Student: A tryptophan on one of the target's helices lies against the binder's first strand. The target is a TPM domain-containing protein from Bacteroidota: MAEKLFSPEQKKEIVSAIQRAETMTSGEIQVHIENTCKGDVLDRAAEVFESLKMYQTKDRNGVLIYLAVKDQKFAILGDAGINSKVPNGFWEDTKNLMAGFFRQGKFSQGLIEGIQHAGCQLSTHFPYDAEGDQNELSDEISFG

The starting design is a minibinder: MSAYEEFRRRYRALSEEYGGPLDSEEAQRRAAEAYHAIRAGYAALSDEDQERMSALLIVESDWDGEAYEALRFTYRDEDGVEQTVVVRYRLPQ

The predicted pose of the binder on its target:
Amino acid sequence: MAEKLFSPEQKKEIVSAIQRAETMTSGEIQVHIENTCKGDVLDRAAEVFESLKMYQTKDRNGVLIYLAVKDQKFAILGDAGINSKVPNGFWEDTKNLMAGFFRQGKFSQGLIEGIQHAGCQLSTHFPYDAEGDQNELSDEISFG
Amino acid sequence: MSAYEEFRRRYRALSEEYGGPLDSEEAQRRAAEAYHAIRAGYAALSDEDQERMSALLIVESDWDGEAYEALRFTYRDEDGVEQTVVVRYRLPQ
């Protein structure tokens, strides 16, 4: 149902943005999109993170971008490998950028820009290692 | 007592004290103080101790800029029971 908000071209652009961000950082980014969030967004996003098995990366470096379109809420989650190395307020600029686009109804653009910004932010702490990095998580969009 | 055990006891105590709605400046201030104290305690743990927990750093937001930063930890207690603890504070607009 939330999938209907995105054209095939927009979905490809989002996946391409994930792939590009993952060339900047060793962090593994996934996107989950649904219309409504049952309960607290924080708990729902953590539940999705777990159901996608994002904790299974070697470096605990999974990053989930979660969007509940009709509830007008989103979240950015980093696993323990991210958490232990980043400063306070690390996601704040990415959050503000995305909220600005989502407020205008520009969901694909907000995701693309947010993914790119997150990748750039992550690159300073978790630089991409072309020899050592393996893509451990799916780049495909998860829809609820 | 190990650093890991001390962290778990302190975090649990702060989480129990922290509870309640973030509906006043005092509640928000206490939540932010607890959040920062727990995050600093977590950062001081060894890599091995940090990896013994599910530890998510989360920013949640609506479109209007109401946003929260949270730490969500999951660990097994000494009885083998999974415990989940959340500390959250509201980000300034």

Tutor: That strand pairs with a target strand, backbone to backbone. All structures and outcomes here are computed, not measured.

Student: Take Val59→Thr + Arg72→Ile. Val59 packs on target Trp91 and Lys95; Arg72 touches target Leu42 and Ala46 and forms a salt bridge with Asp43. Is tighter binding predicted?

Tutor: No, looser. Threonine keeps valine's contacts, while isoleucine retains only Leu42. The lost salt bridge may matter, as may a hydroxyl in a greasy spot.

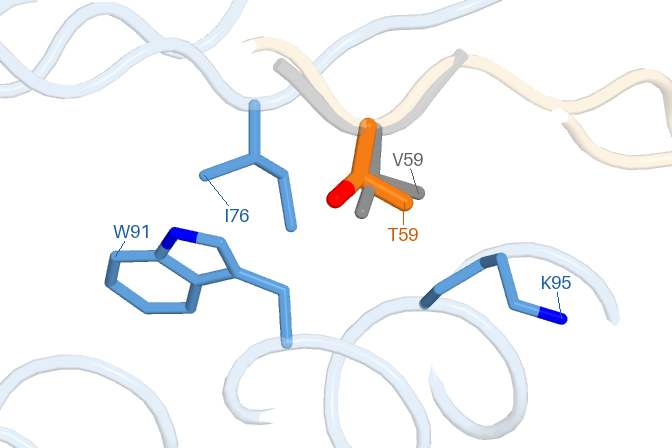
Val59→Thr beside target Ile76, Trp91 and Lys95, with the old side chain gray, the new orange and target residues blue. Throughout, dashed lines are the polar contacts of just the one model drawn; the description keeps to bonds found in a majority of the models.

Student: Would dropping Arg39→Gln + Ala55→Arg + Arg88→Gln mean missing a better binder? Arg39 hydrogen-bonds to target Asn83, Val86 and Asn88, Ala55 pairs with Ala80's backbone, and Arg88 bridges to Asp40.

Tutor: No, predicted binding declines. The replacements only graze the target, and losing those polar links probably costs grip.

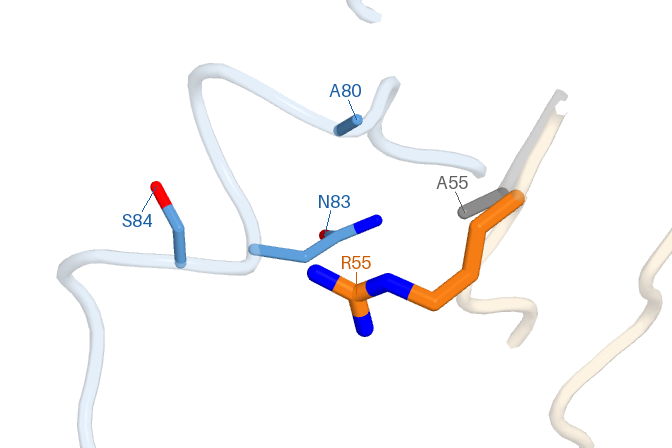
Ala55→Arg near target Ala80, Asn83 and Ser84.

Student: I'm curious whether His36→Tyr + Val59→Arg + Glu60→Lys + Leu71→Ala holds more firmly. His36 rests on target Asn88, Val59 on Trp91; Glu60 sits near like-charged Asp40, and Leu71 brushes Asn83.

Tutor: Far less firmly, by prediction. No reliable pose emerges, so blaming a charge at valine's nonpolar site is only a guess.

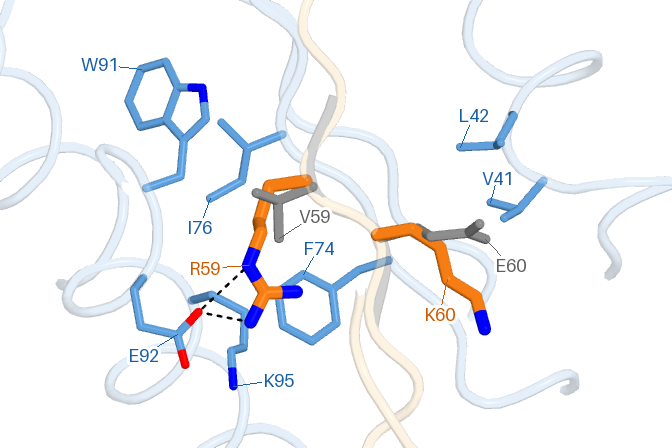
Val59→Arg + Glu60→Lys with target Val41, Leu42, Ile76, Trp91 and Lys95.

Student: Does Arg39→Phe + Leu56→Asn bind more tightly? Arg39 has its hydrogen bonds, and Leu56 lies on target Ala46, Phe49 and Asp79.

Tutor: Less tightly, in the model. Phenylalanine touches Asn83 without hydrogen-bonding, and asparagine shifts to Leu77, perhaps too small and polar to cover Phe49.

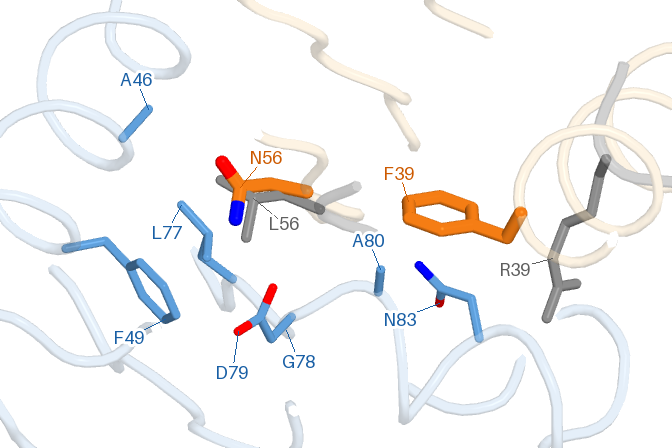
Leu56→Asn + Arg39→Phe with target Ala46, Phe49, Leu77 and Asn83.

Student: Could I skip Arg39→Lys + Trp63→Phe? Alongside Arg39's bonds, it alters Trp63, which nestles among target Leu67, Phe74, Phe102, Arg103 and Phe107.

Tutor: Keep it; predicted binding improves, making this the current lead. Phenylalanine preserves tryptophan's contacts, and lysine bonds to target Val86's backbone. Binder His36 gains a hydrogen bond to Asn88, and binder Tyr42 meets Ala80. The smaller ring may fit more comfortably, though neither change is isolated.

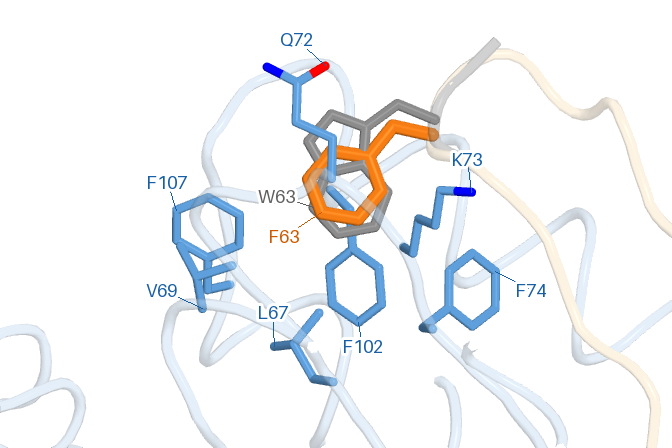
Trp63→Phe among target Leu67, Phe74, Phe102 and Phe107.

Student: Is the hold firmer with Gln50→Arg + Arg72→Asn? Gln50 skims target Arg60 and Ser84, while Arg72 bridges to Asp43.

Tutor: It is predicted to be weaker. Arg50 finds no stable partner, and Asn72 hardly reaches Asp43 or Ala46. Again, arginine's length and charge at 72 seem useful.

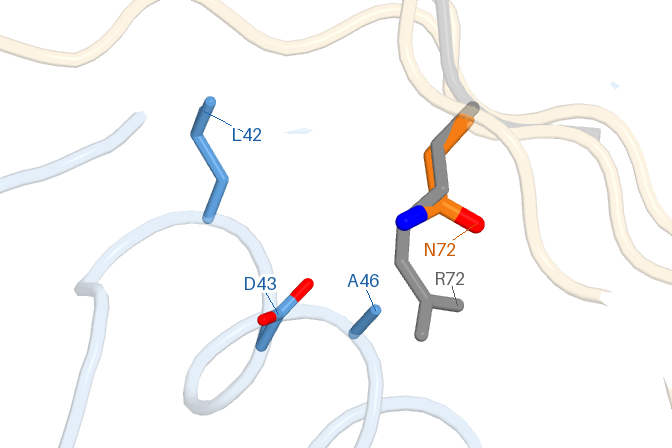
Arg72→Asn near target Leu42, Asp43 and Ala46.

Student: Does Met53→Ile + Leu56→Tyr + Leu57→Gln + Val85→His beat the current lead? Met53's backbone bonds to target Arg60, Leu56 covers Phe49, Leu57 touches Gly78 and Asn83, and Val85 has no lasting contact.

Tutor: Yes, it is predicted to bind more tightly and becomes the lead. Tyrosine keeps leucine's contacts, adds target Leu77 and hydrogen-bonds to Glu50. Gln57 keeps its predecessor's partners; Ile53 and His85 have none. A ring with a polar tip plausibly suits this partly oily, partly acidic patch.

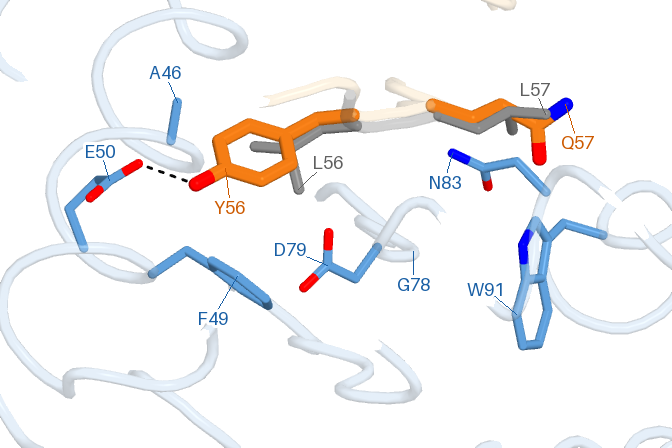
Leu56→Tyr + Leu57→Gln with target Phe49, Glu50, Gly78 and Asn83.

Student: Would I miss a better binder without Lys39→His + Tyr56→Leu + Gln57→Leu + Phe63→Trp? Lys39 now bonds to target Asn88, Tyr56 to Glu50 and Gln57 to Gly78, while Phe63 fills the aromatic pocket.

Tutor: No, computed binding falls. Histidine bonds to Asn83 and Asn88, and positions 57 and 63 keep their partners. Leu56 gives up Glu50 and Leu77, a likely contributor.

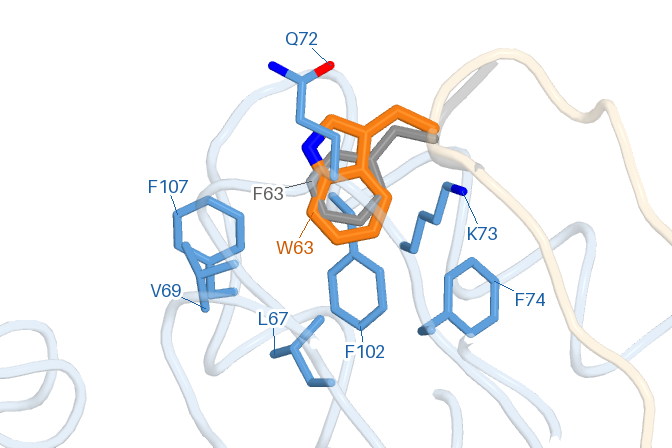
Phe63→Trp among target Leu67, Gln72, Phe74 and Phe107.

Student: I wonder about Pro21→Asp + His36→Arg + Ser61→Ile + Phe63→Trp. Pro21 makes no steady contact, His36 bonds to target Asn88, Ser61 lies against Phe74 and Lys95, and Phe63 occupies its pocket. A firmer hold?

Tutor: A weaker one, as modelled. Asp21 stays clear, Arg36 scarcely touches Asn88, Ile61 keeps serine's contacts, and Trp63 adds Ala99. The lost hydrogen bond or crowding near Phe74 could be responsible.

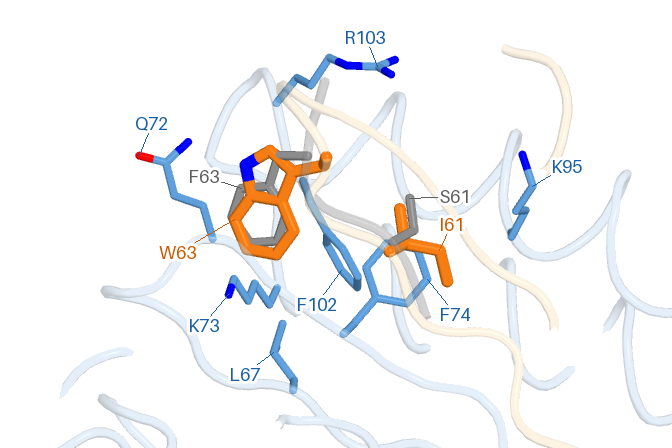
Phe63→Trp + Ser61→Ile with target Phe74, Lys95, Phe102 and Arg103.

Student: Does Lys39→Arg + Arg88→Ala tighten binding? Lys39 bonds to target Asn88; Arg88 bridges to Asp40 and leans on Leu42.

Tutor: No, the prediction is about level, so the lead stays. Arg39 adds backbone bonds to target Asn83 and Val86, while Ala88 loses contact. These may cancel, or both may matter little.

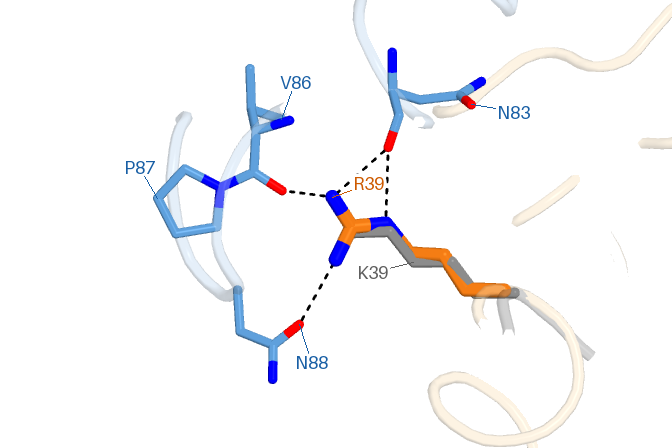
Lys39→Arg beside target Asn83, Val86, Pro87 and Asn88.

Student: Is anything lost by dropping His36→Leu + Ser61→Trp? His36 bonds to target Asn88, and Ser61 sits against Phe74 and Lys95.

Tutor: No, predicted binding drops sharply. Leucine touches Asn88 without bonding, and tryptophan reaches Ala99. Binder Lys39 loses its Asn88 bond and Phe63 stops packing on Arg103, so bulk at 61 may displace neighbors.

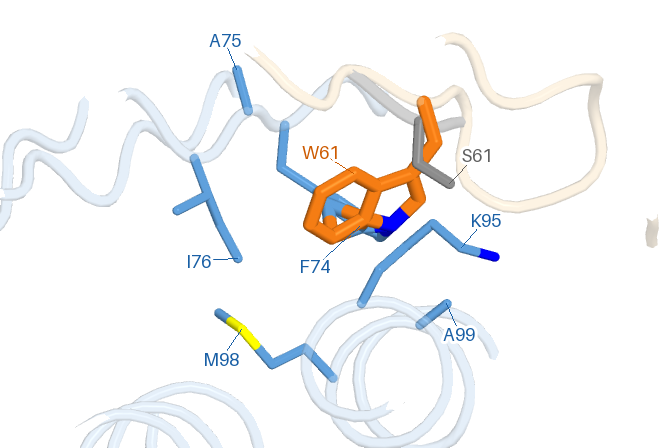
Ser61→Trp near target Phe74, Lys95, Met98 and Ala99.

Student: Might Phe63→Met + Pro92→Leu hold more firmly? Phe63 sits in its pocket, and Pro92 grazes target Glu92.

Tutor: The model says much less firmly. Leu92 meets target Lys95, but methionine no longer packs on Leu67, Lys73 or Arg103, and binder His36 and Lys39 lose contacts with Asn88. A flexible chain probably fills the pocket less well than a ring.

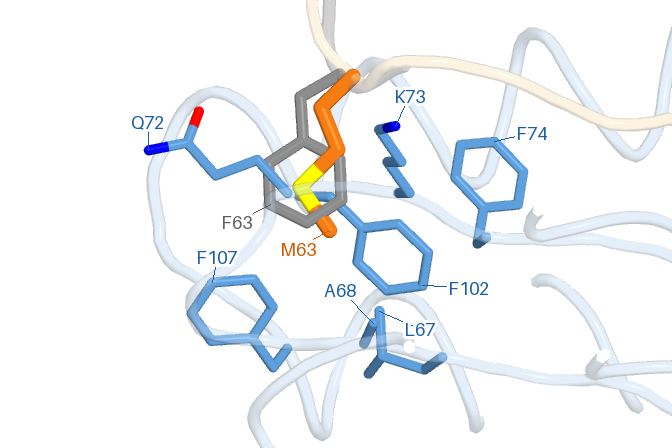
Phe63→Met among target Leu67, Phe74, Phe102 and Phe107.

Student: Is Ala67→Pro + Leu91→Ala tighter than the current lead? Ala67 touches target Lys95, and Leu91 rests on target Glu92.

Tutor: It is predicted to be far looser. Proline still touches Lys95, while alanine loses Glu92. Proline lacks a backbone NH and may disturb the binder's second strand.

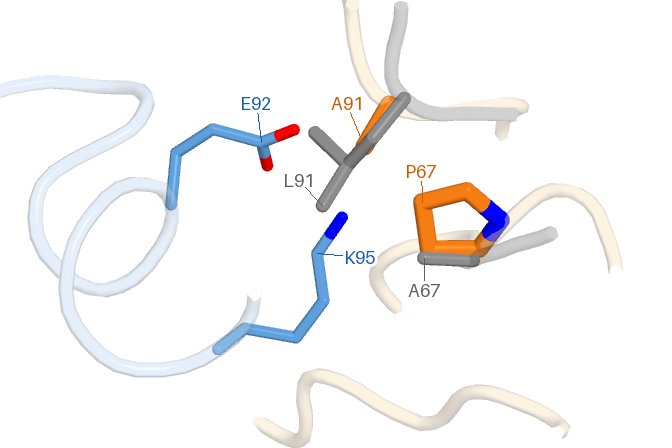
Ala67→Pro + Leu91→Ala near target Glu92 and Lys95.

Student: Would omitting Arg9→Ala + Gln28→Asn + Glu66→Val cost me a better binder? None of these residues steadily touches the target.

Tutor: Yes, it is expected to bind better and takes the lead. The replacements make no steady contact either, and binder His36 loses its hydrogen bond to Asn88. The contacts don't explain this gain.

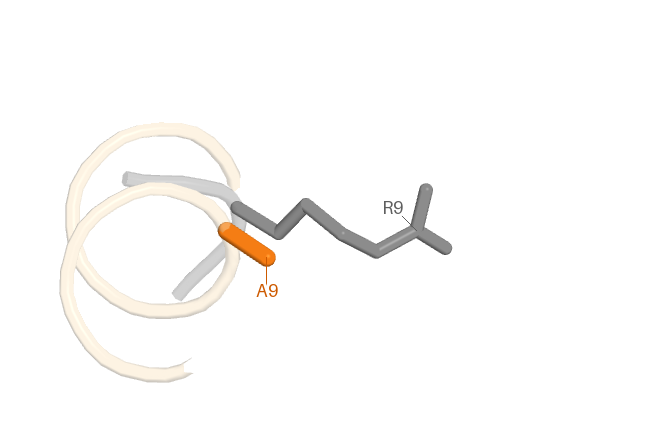
Arg9→Ala, with no target residue close enough to draw.

Student: How firmly does Lys39→Leu + Ser61→Tyr + Phe63→Tyr + Asp64→Ser hold? Lys39 bonds to target Asn88, Ser61 lies on Phe74, Phe63 reaches Leu67, and Asp64 brushes Arg103.

Tutor: Far less firmly than the lead, by prediction. Leu39 and Ser64 lose contact. Tyr61 reaches Ala99 and bonds to Arg103, but Tyr63 loses Leu67 and Arg103. The neighboring rings may compete for room.

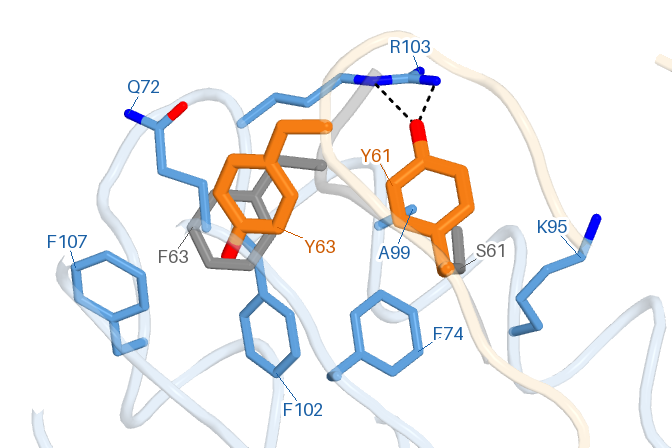
Phe63→Tyr + Ser61→Tyr with target Phe74, Ala99, Phe102 and Arg103.

Student: Does Ala55→Tyr + Phe63→Glu + Arg88→Asn bind more tightly? Ala55's backbone bonds to target Ala80 and Asn83, Phe63 fills its pocket, and Arg88 bridges to Asp40.

Tutor: No, the prediction is far weaker, with no trustworthy pose. Burying a charge among phenylalanines is a plausible cause, as is bulk at 55.

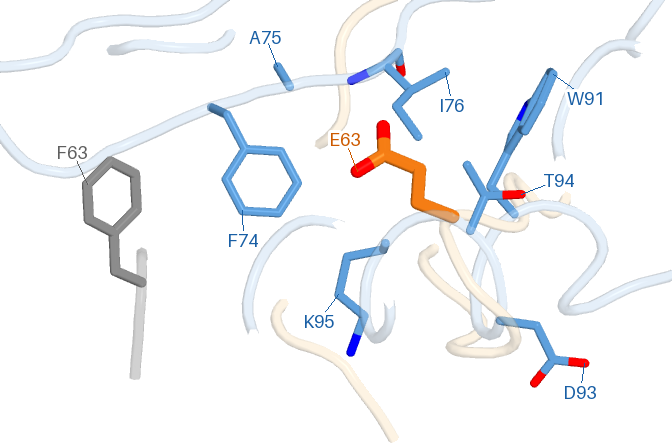
Phe63→Glu, with the variant laid onto the earlier design's pose, near target Phe74, Ile76, Trp91 and Lys95.

Student: Which design comes out best?

Tutor: The one carrying Arg9→Ala + Gln28→Asn + Arg39→Lys + Met53→Ile + Leu56→Tyr + Leu57→Gln + Trp63→Phe + Glu66→Val + Val85→His, predicted to bind far better than the start: MSAYEEFRARYRALSEEYGGPLDSEEANRRAAEAYHAIKAGYAALSDEDQERISAYQIVESDFDGVAYEALRFTYRDEDGVEQTHVVRYRLPQ

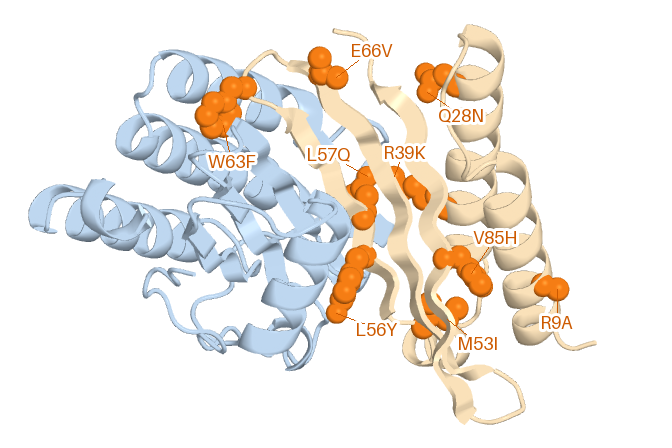
The whole final complex, with the target pale blue, the binder pale orange and side chains that differ from the start as orange spheres.

Student: So what does this target want?

Tutor: The predictions favor backbone pairing from binder positions 55, 57, 59, 61 and 63 along the target's stretch from Ala80 to Gln72. They favor phenylalanine at 63 for the aromatic pocket, tyrosine at 56 for target Phe49 and Glu50, and valine at 59 against Trp91. Arginine at 72 suits target Asp43, and lysine or arginine at 39 suits Asn88; binder Arg88's salt bridge looks more negotiable.

Changes come in groups, so each preference is an inference. Still, the predictions argue against bulk at 55 or 61, polar side chains at 59, nonpolar ones at 39, proline at 67, and a flexible or charged replacement for the ring at 63.